# A minibinder against a Stenotrophomonas RelE/ParE family toxin

The site on this type II toxin-antitoxin system RelE/ParE family toxin from Stenotrophomonas posed a problem of mixed chemistry. Aromatic and aliphatic side chains lay among hydroxyls, amides and charges of both signs, so a binder had to cover nonpolar surface without leaving polar groups buried and unpaired.

Target sequence: MGKKNKASKKGADKVGTAKKSQPVREFAFHGSAQDDLSDLPENIRDRFSVALTAVQHGLEPTIAFRHLHVSKGKSAIELKINGRPAYRVVYTTKRPGKVDVVYAGKKTAQGTDTAMMETVEKRLSNL

Starting minibinder, 87 residues: MSLKEVIEIIRDGVKNGNVDKESLLKVLRELPEYLLKKKFSKEEKPEFKVARKLLEAYKEYLEKNGGKLSFIEQMFFQAIIRMLERQ

Here is the predicted structure of the unmutated complex.
């Protein structure tokens, strides 16, 4: 028996190539999120579009954001544009190769937006 | 190529989805430097720096992929046009 083979590390040369440009993520819009994003005021939609494109290409969002902790170990990022009114977009990158947009809209409450969180929880549960 | 021509090529690409791909790619190959030179003689806003990086990455993506502008591409390029117009 030839004992010199069976270094079955055929993928060993892949270690260094992980530094190539990362694949561009695909967007998936859940529920009415795409229509809701399209319906935002032009200047607001522009800022969210640049931020989401940055995320798509593996960069940090260009606007304020915070991490949302959701049940069942799920997580999401909330993009924030403050003002009167204020606006929110919520997405997750949990699925490989995807940016899952689960919410876009005007903030409906001062303080905690329970309606937004219920929508986000529901749409994330389907992932 | 003038800034006006750049804006018009991008605007046509966004609005109609039938722009000459080679003309758009030519603009994208030059746009990051053009944005730097036209945008600010004194300072560069952080959002324009990121937009420039995205345009460079997006050029590579478009060179590998053909077809019409998708929903996200249309929204992104519309934002870029408005950023260029505000200078």
């Amino acid at each position: 028996m030839g004992k010199k083979n069976k270094a079955s590390k055929k993928g060993a040369d892949k270690v260094g190539t992980a530094k190539k440009s990362q694949p561009v993520r695909e967007f998936a819009f859940h529920g009415s999120a795409q229509d809701d994003l399209s319906d935002l005021p032009e200047n607001i939609r522009d800022r969210f579009s640049v931020a989401l494109t940055a995320v798509q290409h593996g960069l940090e969002p260009t606007i304020a954001f915070r991490h949302l902790h959701v049940s069942k170990g799920k997580s999401a990022i909330e993009l924030k544009i403050n003002g009167r009114p204020a606006y929110r977009v919520v997405y997750t990158t949990k699925r490989p190769g995807k940016v899952d947009v689960v919410y876009a809209g005007k903030k409906t409450a001062q303080g905690t937006d329970t309606a937004m969180m219920e929508t986000v929880e529901k749409r994330l549960s389907n992932l | 190529m003038s800034l006006k021509e750049v804006i018009e090529i991008i605007r046509d690409g966004v609005k109609n989805g039938n722009v000459d791909k080679e003309s758009l790619l030519k603009v994208l190959r030059e746009l990051p430097e053009y944005l730097l030179k036209k945008k600010f003689s004194k300072e560069e806003k952080p959002e324009f720096k990121v937009a420039r990086k995205l345009l460079e990455a997006y050029k590579e993506y478009l060179e590998k992929n053909g077809g019409k502008l998708s929903f996200i591409e249309q929204m992104f390029f519309q934002a870029i046009i408005r950023m260029l117009e505000r200078q």

All structures and binding effects described here were predicted by computation, and none is an experimental finding.

The starting design met the target with two helices. Binder helix 3 lay against target Val24, Thr53, Ala54, His57 and Thr62, while helix 4 ran from target Phe27 and Phe29 across Val50 to the acidic Glu42 and Asp46. Each variant was made from, and compared with, the current lead, initially the starting design. Swaps always refer to the binder.

## Helix 4 and the neighbouring face of helix 3

The variant assessed first combined V50T, I72M and M75L, and its predicted binding was about on par with the current lead's. Binder Met72 kept the isoleucine's contacts with target Phe27 and Phe29 and added Ser49 and Leu52, whereas binder Leu75 lost the methionine's contact with Ser49. Binder position 50 stayed against target Thr62. Gain and loss may have cancelled, and the swaps were not kept.

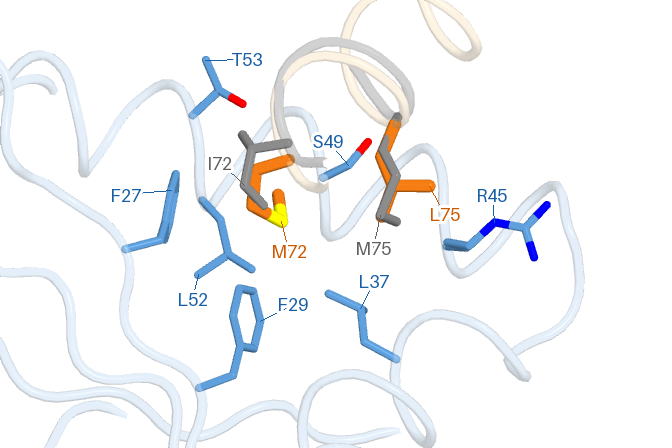
I72M and M75L, with old side chains in gray, new ones in orange, and target residues including Phe27, Phe29, Ser49 and Leu52 in blue. Throughout, dashed lines are the polar contacts of just the one model drawn; the text goes by what most predictions agree on, which may be fewer bonds.

If F71H, I72Q and R82N were made together, the current lead was predicted to be by far the better binder. The variant could not be placed reliably on the target. It lacked both the nonpolar side chains that had covered target Phe29 and the arginine that had formed salt bridges with target Glu42 and Asp46, and either loss could have contributed.

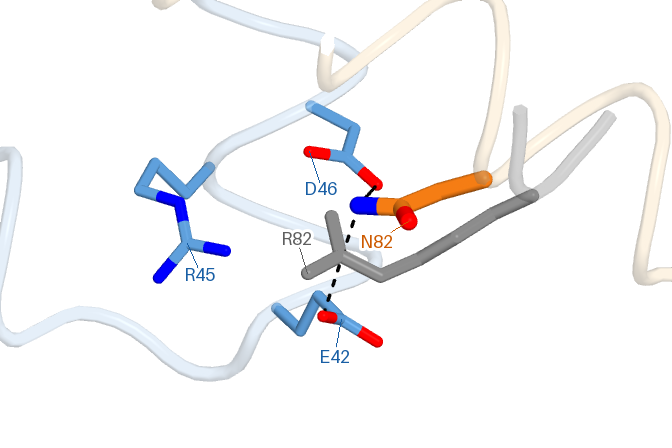
R82N beside target Glu42, Arg45 and Asp46.

The Y58K swap seemed to help predicted binding greatly. Binder Tyr58 had simply rested against target His57; lysine kept that contact and hydrogen-bonded to target Gln56 and His57. A flexible donor probably suited this polar patch better than a rigid ring. Elsewhere, binder Lys53 reached target Leu59, and binder Tyr61 gained contact with target His57 and a hydrogen bond to Glu26. This variant became the current lead.

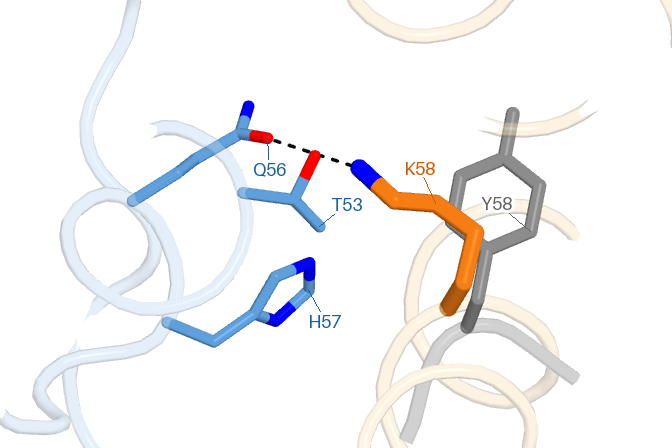
Y58K with target Thr53, Gln56 and His57.

In the variant with K53E and F71H, modelled binding was weaker than in the current lead. Binder Glu53 lost the lysine's contact with target Leu59. Binder His71 stayed against target Phe29 and Gln34 and now hydrogen-bonded to Ser38. The shorter, acidic side chain or the more polar ring may have outweighed that bond, but their effects could not be separated.

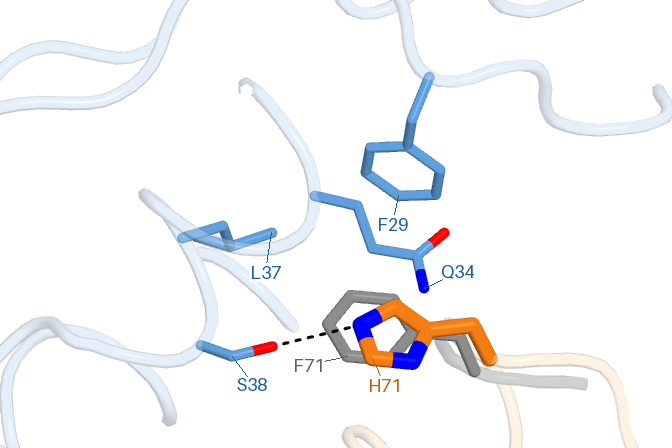
F71H among target Phe29, Gln34, Leu37 and Ser38.

## Along the target's central helix

For the F76H variant, binding was expected to be far weaker than the current lead's. Histidine still touched target Val50 and Thr53, as binder Phe76 had, but the binder shifted, and its Lys53 and Tyr61 lost contact with target Leu59 and His57, respectively. A polar ring was probably a poor cover for the methyl groups of this patch.

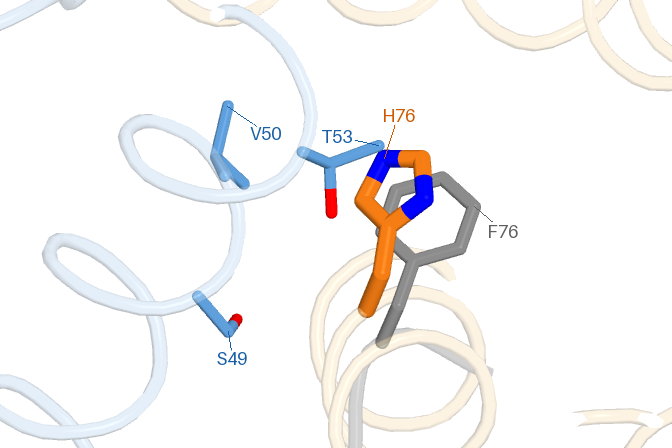
F76H with target Ser49, Val50 and Thr53.

It was the F76M variant that was assessed next, and its predicted binding was far weaker than that of the current lead. Methionine also reached target Val50 and Thr53, while binder Tyr61 lost its links to target Glu26 and His57. Hydrophobicity alone thus appeared insufficient at binder position 76, where the broad, rigid phenyl ring may have mattered too.

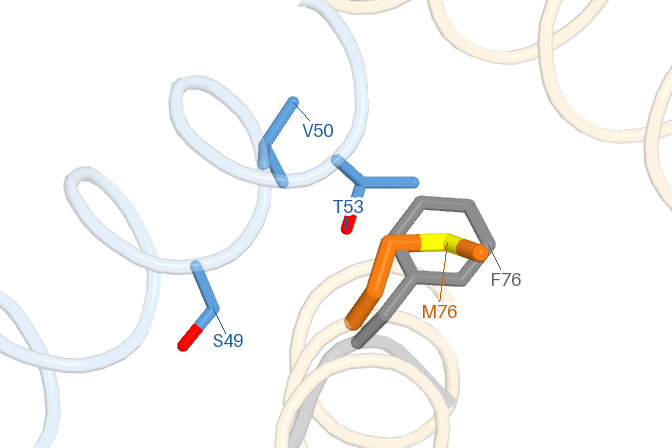
F76M against target Ser49, Val50 and Thr53.

If L54I and A57H were introduced, the current lead was predicted to be roughly matched. Binder Ile54 touched target Thr53 and Ala54 as leucine had, and the new histidine added a hydrogen bond to the alanine's contact with target His57. Binder Tyr61, however, parted from target Glu26 and His57, possibly offsetting the gain. Neither swap was kept.

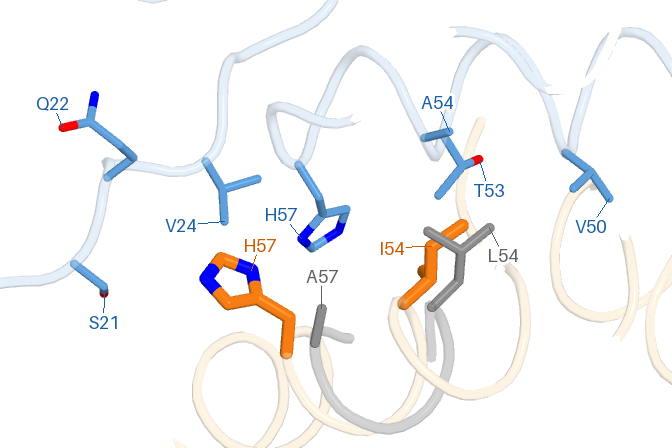
L54I and A57H near target Val24, Thr53, Ala54 and His57.

Together, the I72L and F76M swaps seemed to hurt computed binding greatly. Binder Leu72 preserved the contacts with target Phe27 and Phe29, but binder Met76 held only target Thr53 and no longer reached Val50. Since F76M alone had been very costly, it was probably enough to explain this result.

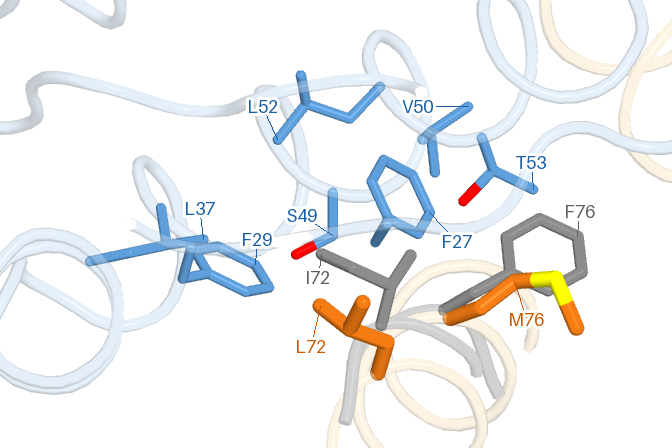
I72L and F76M with target Phe27, Phe29, Val50 and Thr53.

In the variant carrying M75Q and F76N, predicted association with the target was far weaker than in the current lead. No dependable bound arrangement emerged. Binder Met75 had lain against target Leu37, Arg45 and Ser49, and replacing both it and its aromatic neighbour with amides presumably removed much of the nonpolar face of helix 4.

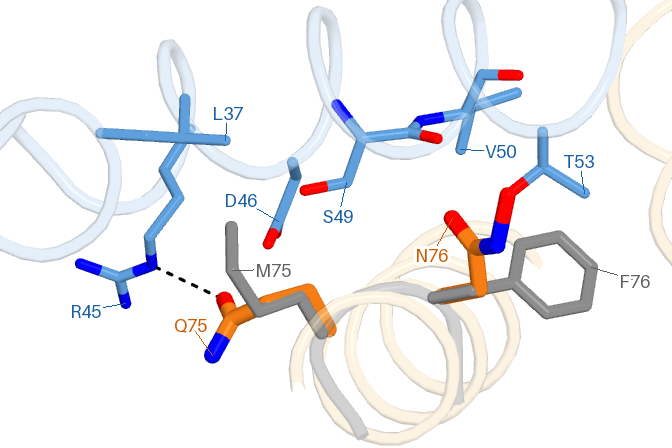
M75Q and F76N with target Leu37, Arg45, Ser49, Val50 and Thr53.

For the variant with E60D and A79K, the expected binding was far weaker than the current lead's. Binder position 60 had no lasting target contact before or after. Binder Lys79 touched target Asp46, like the alanine, without forming a salt bridge, and binder Tyr61 lost its hydrogen bond to target Glu26. Lysine may have been too bulky here, although the contacts did not clearly explain so large a loss.

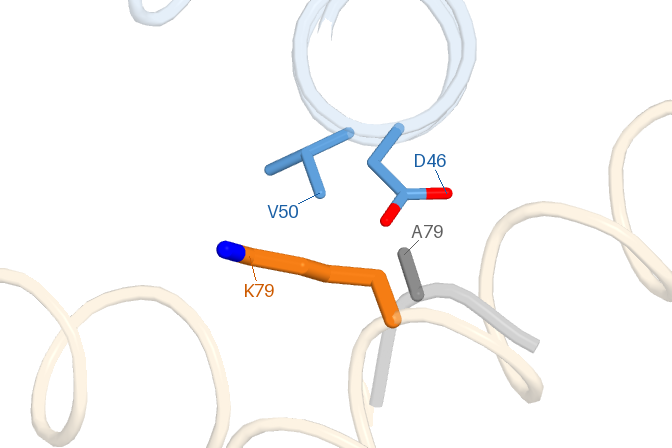
A79K beside target Asp46 and Val50.

The next variant assessed combined V50A, F76Q and A79V, and its modelled binding was far weaker than that of the current lead. Binder Gln76 hydrogen-bonded to target Thr53 and Gln56 but gave up target Val50, and binder Lys58 lost its hold on target Gln56 and His57. Binder Ala50 only grazed the target, and binder Val79 stayed against target Asp46. The new hydrogen bonds apparently did not repay what was lost.

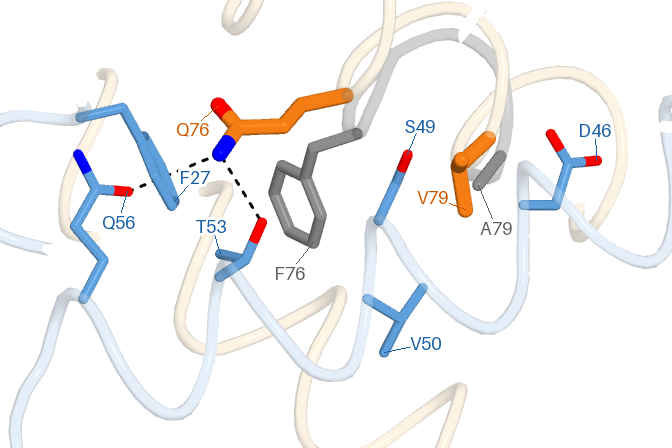
F76Q and A79V with target Asp46, Val50, Thr53 and Gln56.

## The flanks of the interface

If K53L, K58E and Y61R were made, the current lead was predicted to remain the better binder. Binder Glu58 kept a hydrogen bond to target His57 but not to Gln56. Binder Leu53 did not reach target Leu59, and binder Arg61 retained only target Val24. Much of the network that had arrived with Y58K was thus undone, a plausible reason for the decline.

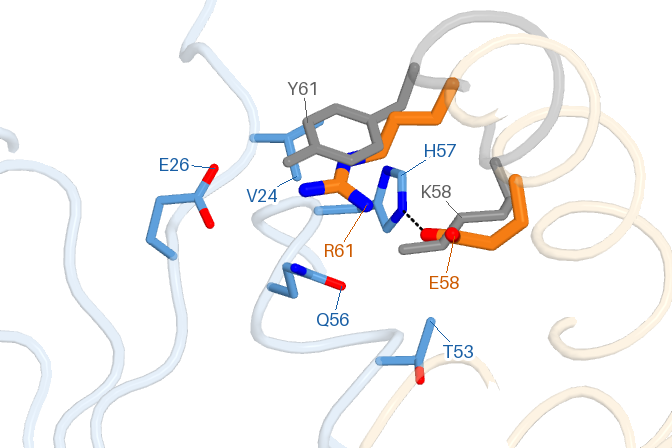
K58E and Y61R near target Val24, Glu26, Gln56 and His57.

The combined F71V, F76I and R82Q swaps seemed to hurt predicted binding severely. The model found no convincing placement for this variant. Smaller, branched side chains had replaced the rings that covered target Phe29 and Val50, and glutamine offered no charge to target Glu42 and Asp46. No single swap could be blamed.

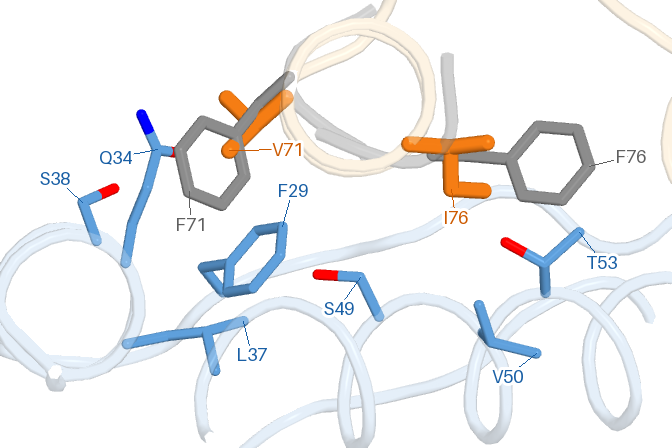
F71V and F76I with target Phe29, Gln34, Val50 and Thr53.

In the variant with P46K and M75L, computed binding was stronger than in the current lead. Binder Leu75 touched target Leu37, Arg45 and Ser49 just as methionine had, and neither proline nor lysine at binder position 46 engaged the target consistently. The contacts therefore did not explain the gain. Both swaps were carried forward.

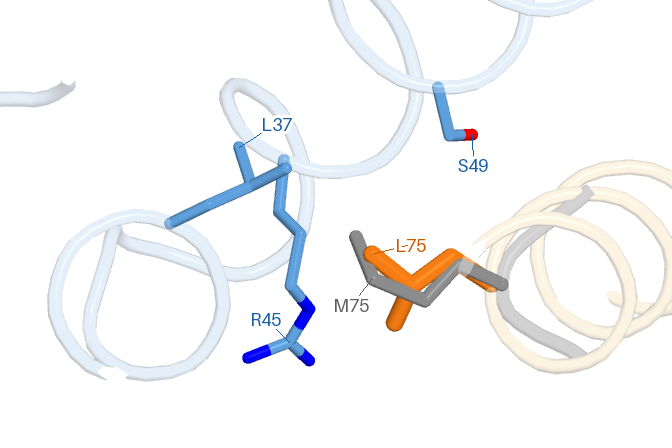
M75L against target Leu37, Arg45 and Ser49.

For the variant with R29E, V50T and I72M, binding was expected to be stronger than the current lead's. Binder Met72 again extended beyond target Phe27 and Phe29 to Ser49 and Leu52, suggesting that a longer, flexible chain filled this hollow more fully. Binder Thr50 settled against target Thr62, which valine had only brushed in the current lead, while binder position 29 stayed out of contact. Nearby, binder Lys46 gained a salt bridge with target Glu60 and a hydrogen bond to the backbone of target Pro61.

V50T and I72M had earlier given no net gain alongside M75L, so the benefit may have depended on binder Lys46 or Glu29. All three swaps entered the current lead.

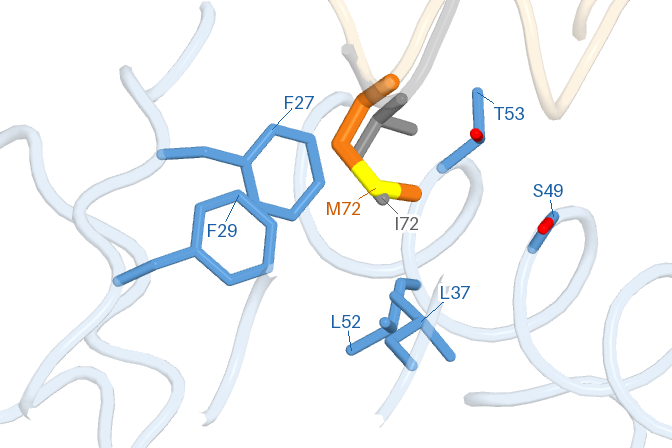
I72M among target Phe27, Phe29, Ser49 and Leu52.

## The target's loop edge and adjoining helices

The variant then assessed carried K46P, E60L and F76M, and its predicted binding was weaker than that of the current lead. Binder Pro46 lost the lysine's links to target Glu60, Pro61 and Thr62, and binder Met76 fell short of target Val50. Either loss could have mattered. The binder's own position 60 remained out of contact.

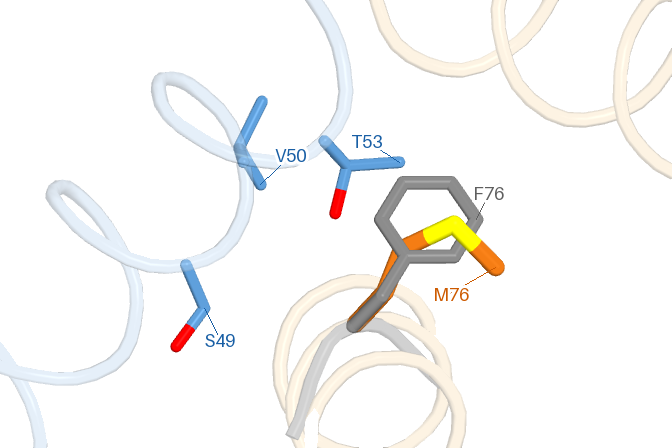
F76M near target Ser49, Val50 and Thr53.

If E60R was introduced, the current lead was predicted to be about equalled. Neither glutamate nor arginine at this binder position made a persistent target contact, which probably explained why charge reversal was tolerated. The swap was not kept.

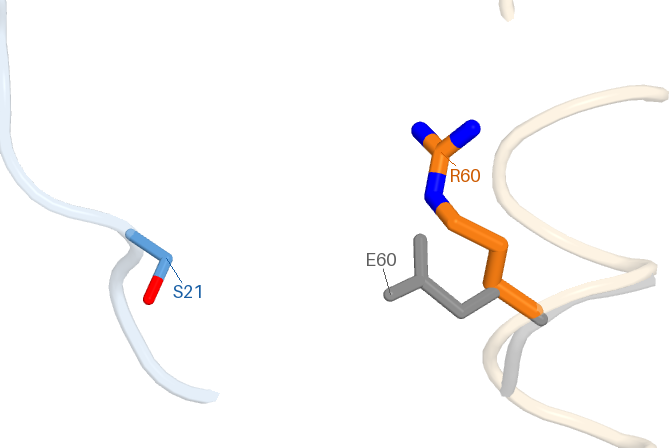
E60R with target Ser21.

The K53Y swap seemed to hurt modelled binding. Tyrosine lay against target Leu59 as lysine had, but binder Lys46 lost its salt bridge to target Glu60 and its hydrogen bond to Pro61. The cost appeared indirect, perhaps because the bulkier ring changed how helix 3 met this loop.

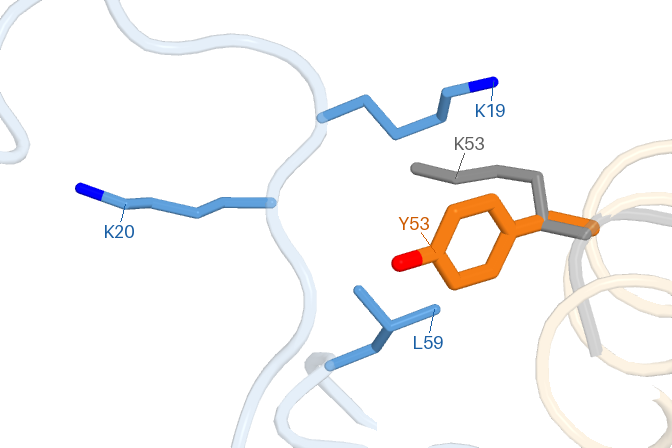
K53Y near target Lys19, Lys20 and Leu59.

In the variant with F71L and F76Y, predicted binding was weaker than in the current lead. Binder Leu71 kept target Gln34 but lost Phe29 and Ser38, whereas binder Tyr76 still covered target Val50 and Thr53. Binder Lys46 also lost its hydrogen bond to target Pro61. Reduced coverage by leucine was a plausible cause, though a cost from the tyrosine hydroxyl could not be excluded.

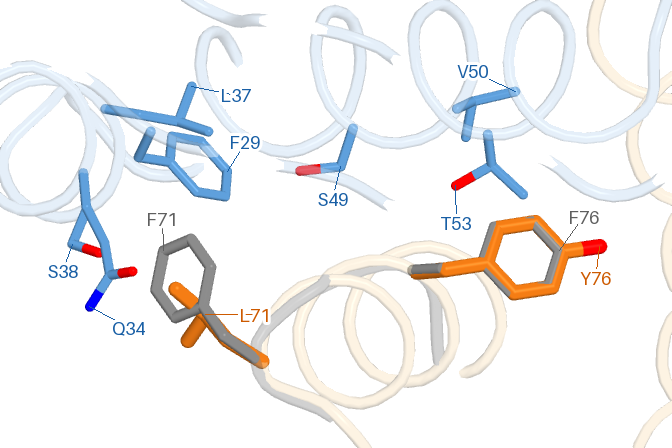
F71L and F76Y with target Phe29, Gln34, Ser38, Val50 and Thr53.

## The interface as a whole

The best design overall carried R29E, P46K, V50T, Y58K, I72M and M75L. It was predicted to bind far better than the starting design, and its interface was modelled with confidence.

Final sequence: MSLKEVIEIIRDGVKNGNVDKESLLKVLEELPEYLLKKKFSKEEKKEFKTARKLLEAKKEYLEKNGGKLSFMEQLFFQAIIRMLERQ

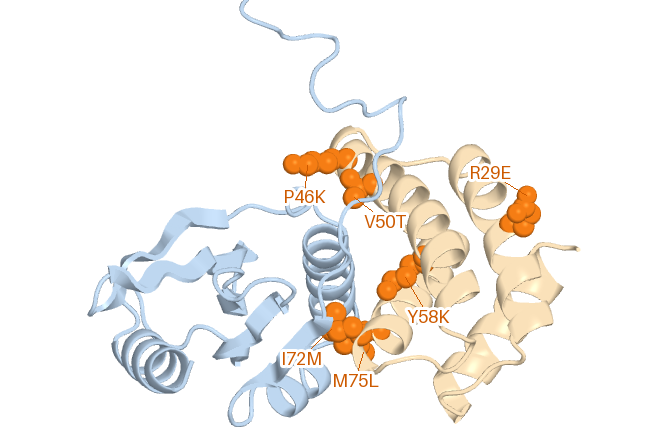
The final complex, with the target in pale blue, the binder in pale orange, and side chains that differ from the start as orange spheres.

On binder helix 4, the predictions favored a nonpolar face centred on Phe76, over target Val50 and Thr53. With support only from combined swaps, they also favored binder Phe71 against target Phe29, a long nonpolar residue such as binder Met72 reaching target Phe27 and Leu52, and leucine or methionine at binder position 75 beside target Leu37. The same caveat applied to a small binder Ala79 and a positive Arg82 facing the target's acidic patch.

On binder helix 3, the predictions favored flexible hydrogen-bond donors, most clearly Lys58 beside target Gln56 and His57. Binder Lys46 paired with target Glu60, and lysine was preferred to tyrosine at binder position 53, while binder Thr50, Leu54, Ala57 and Tyr61 completed the contact surface. The changes to avoid, by these predictions, were replacing binder Phe76, making the nonpolar face of helix 4 polar, and accepting a new hydrogen bond at the expense of established contacts.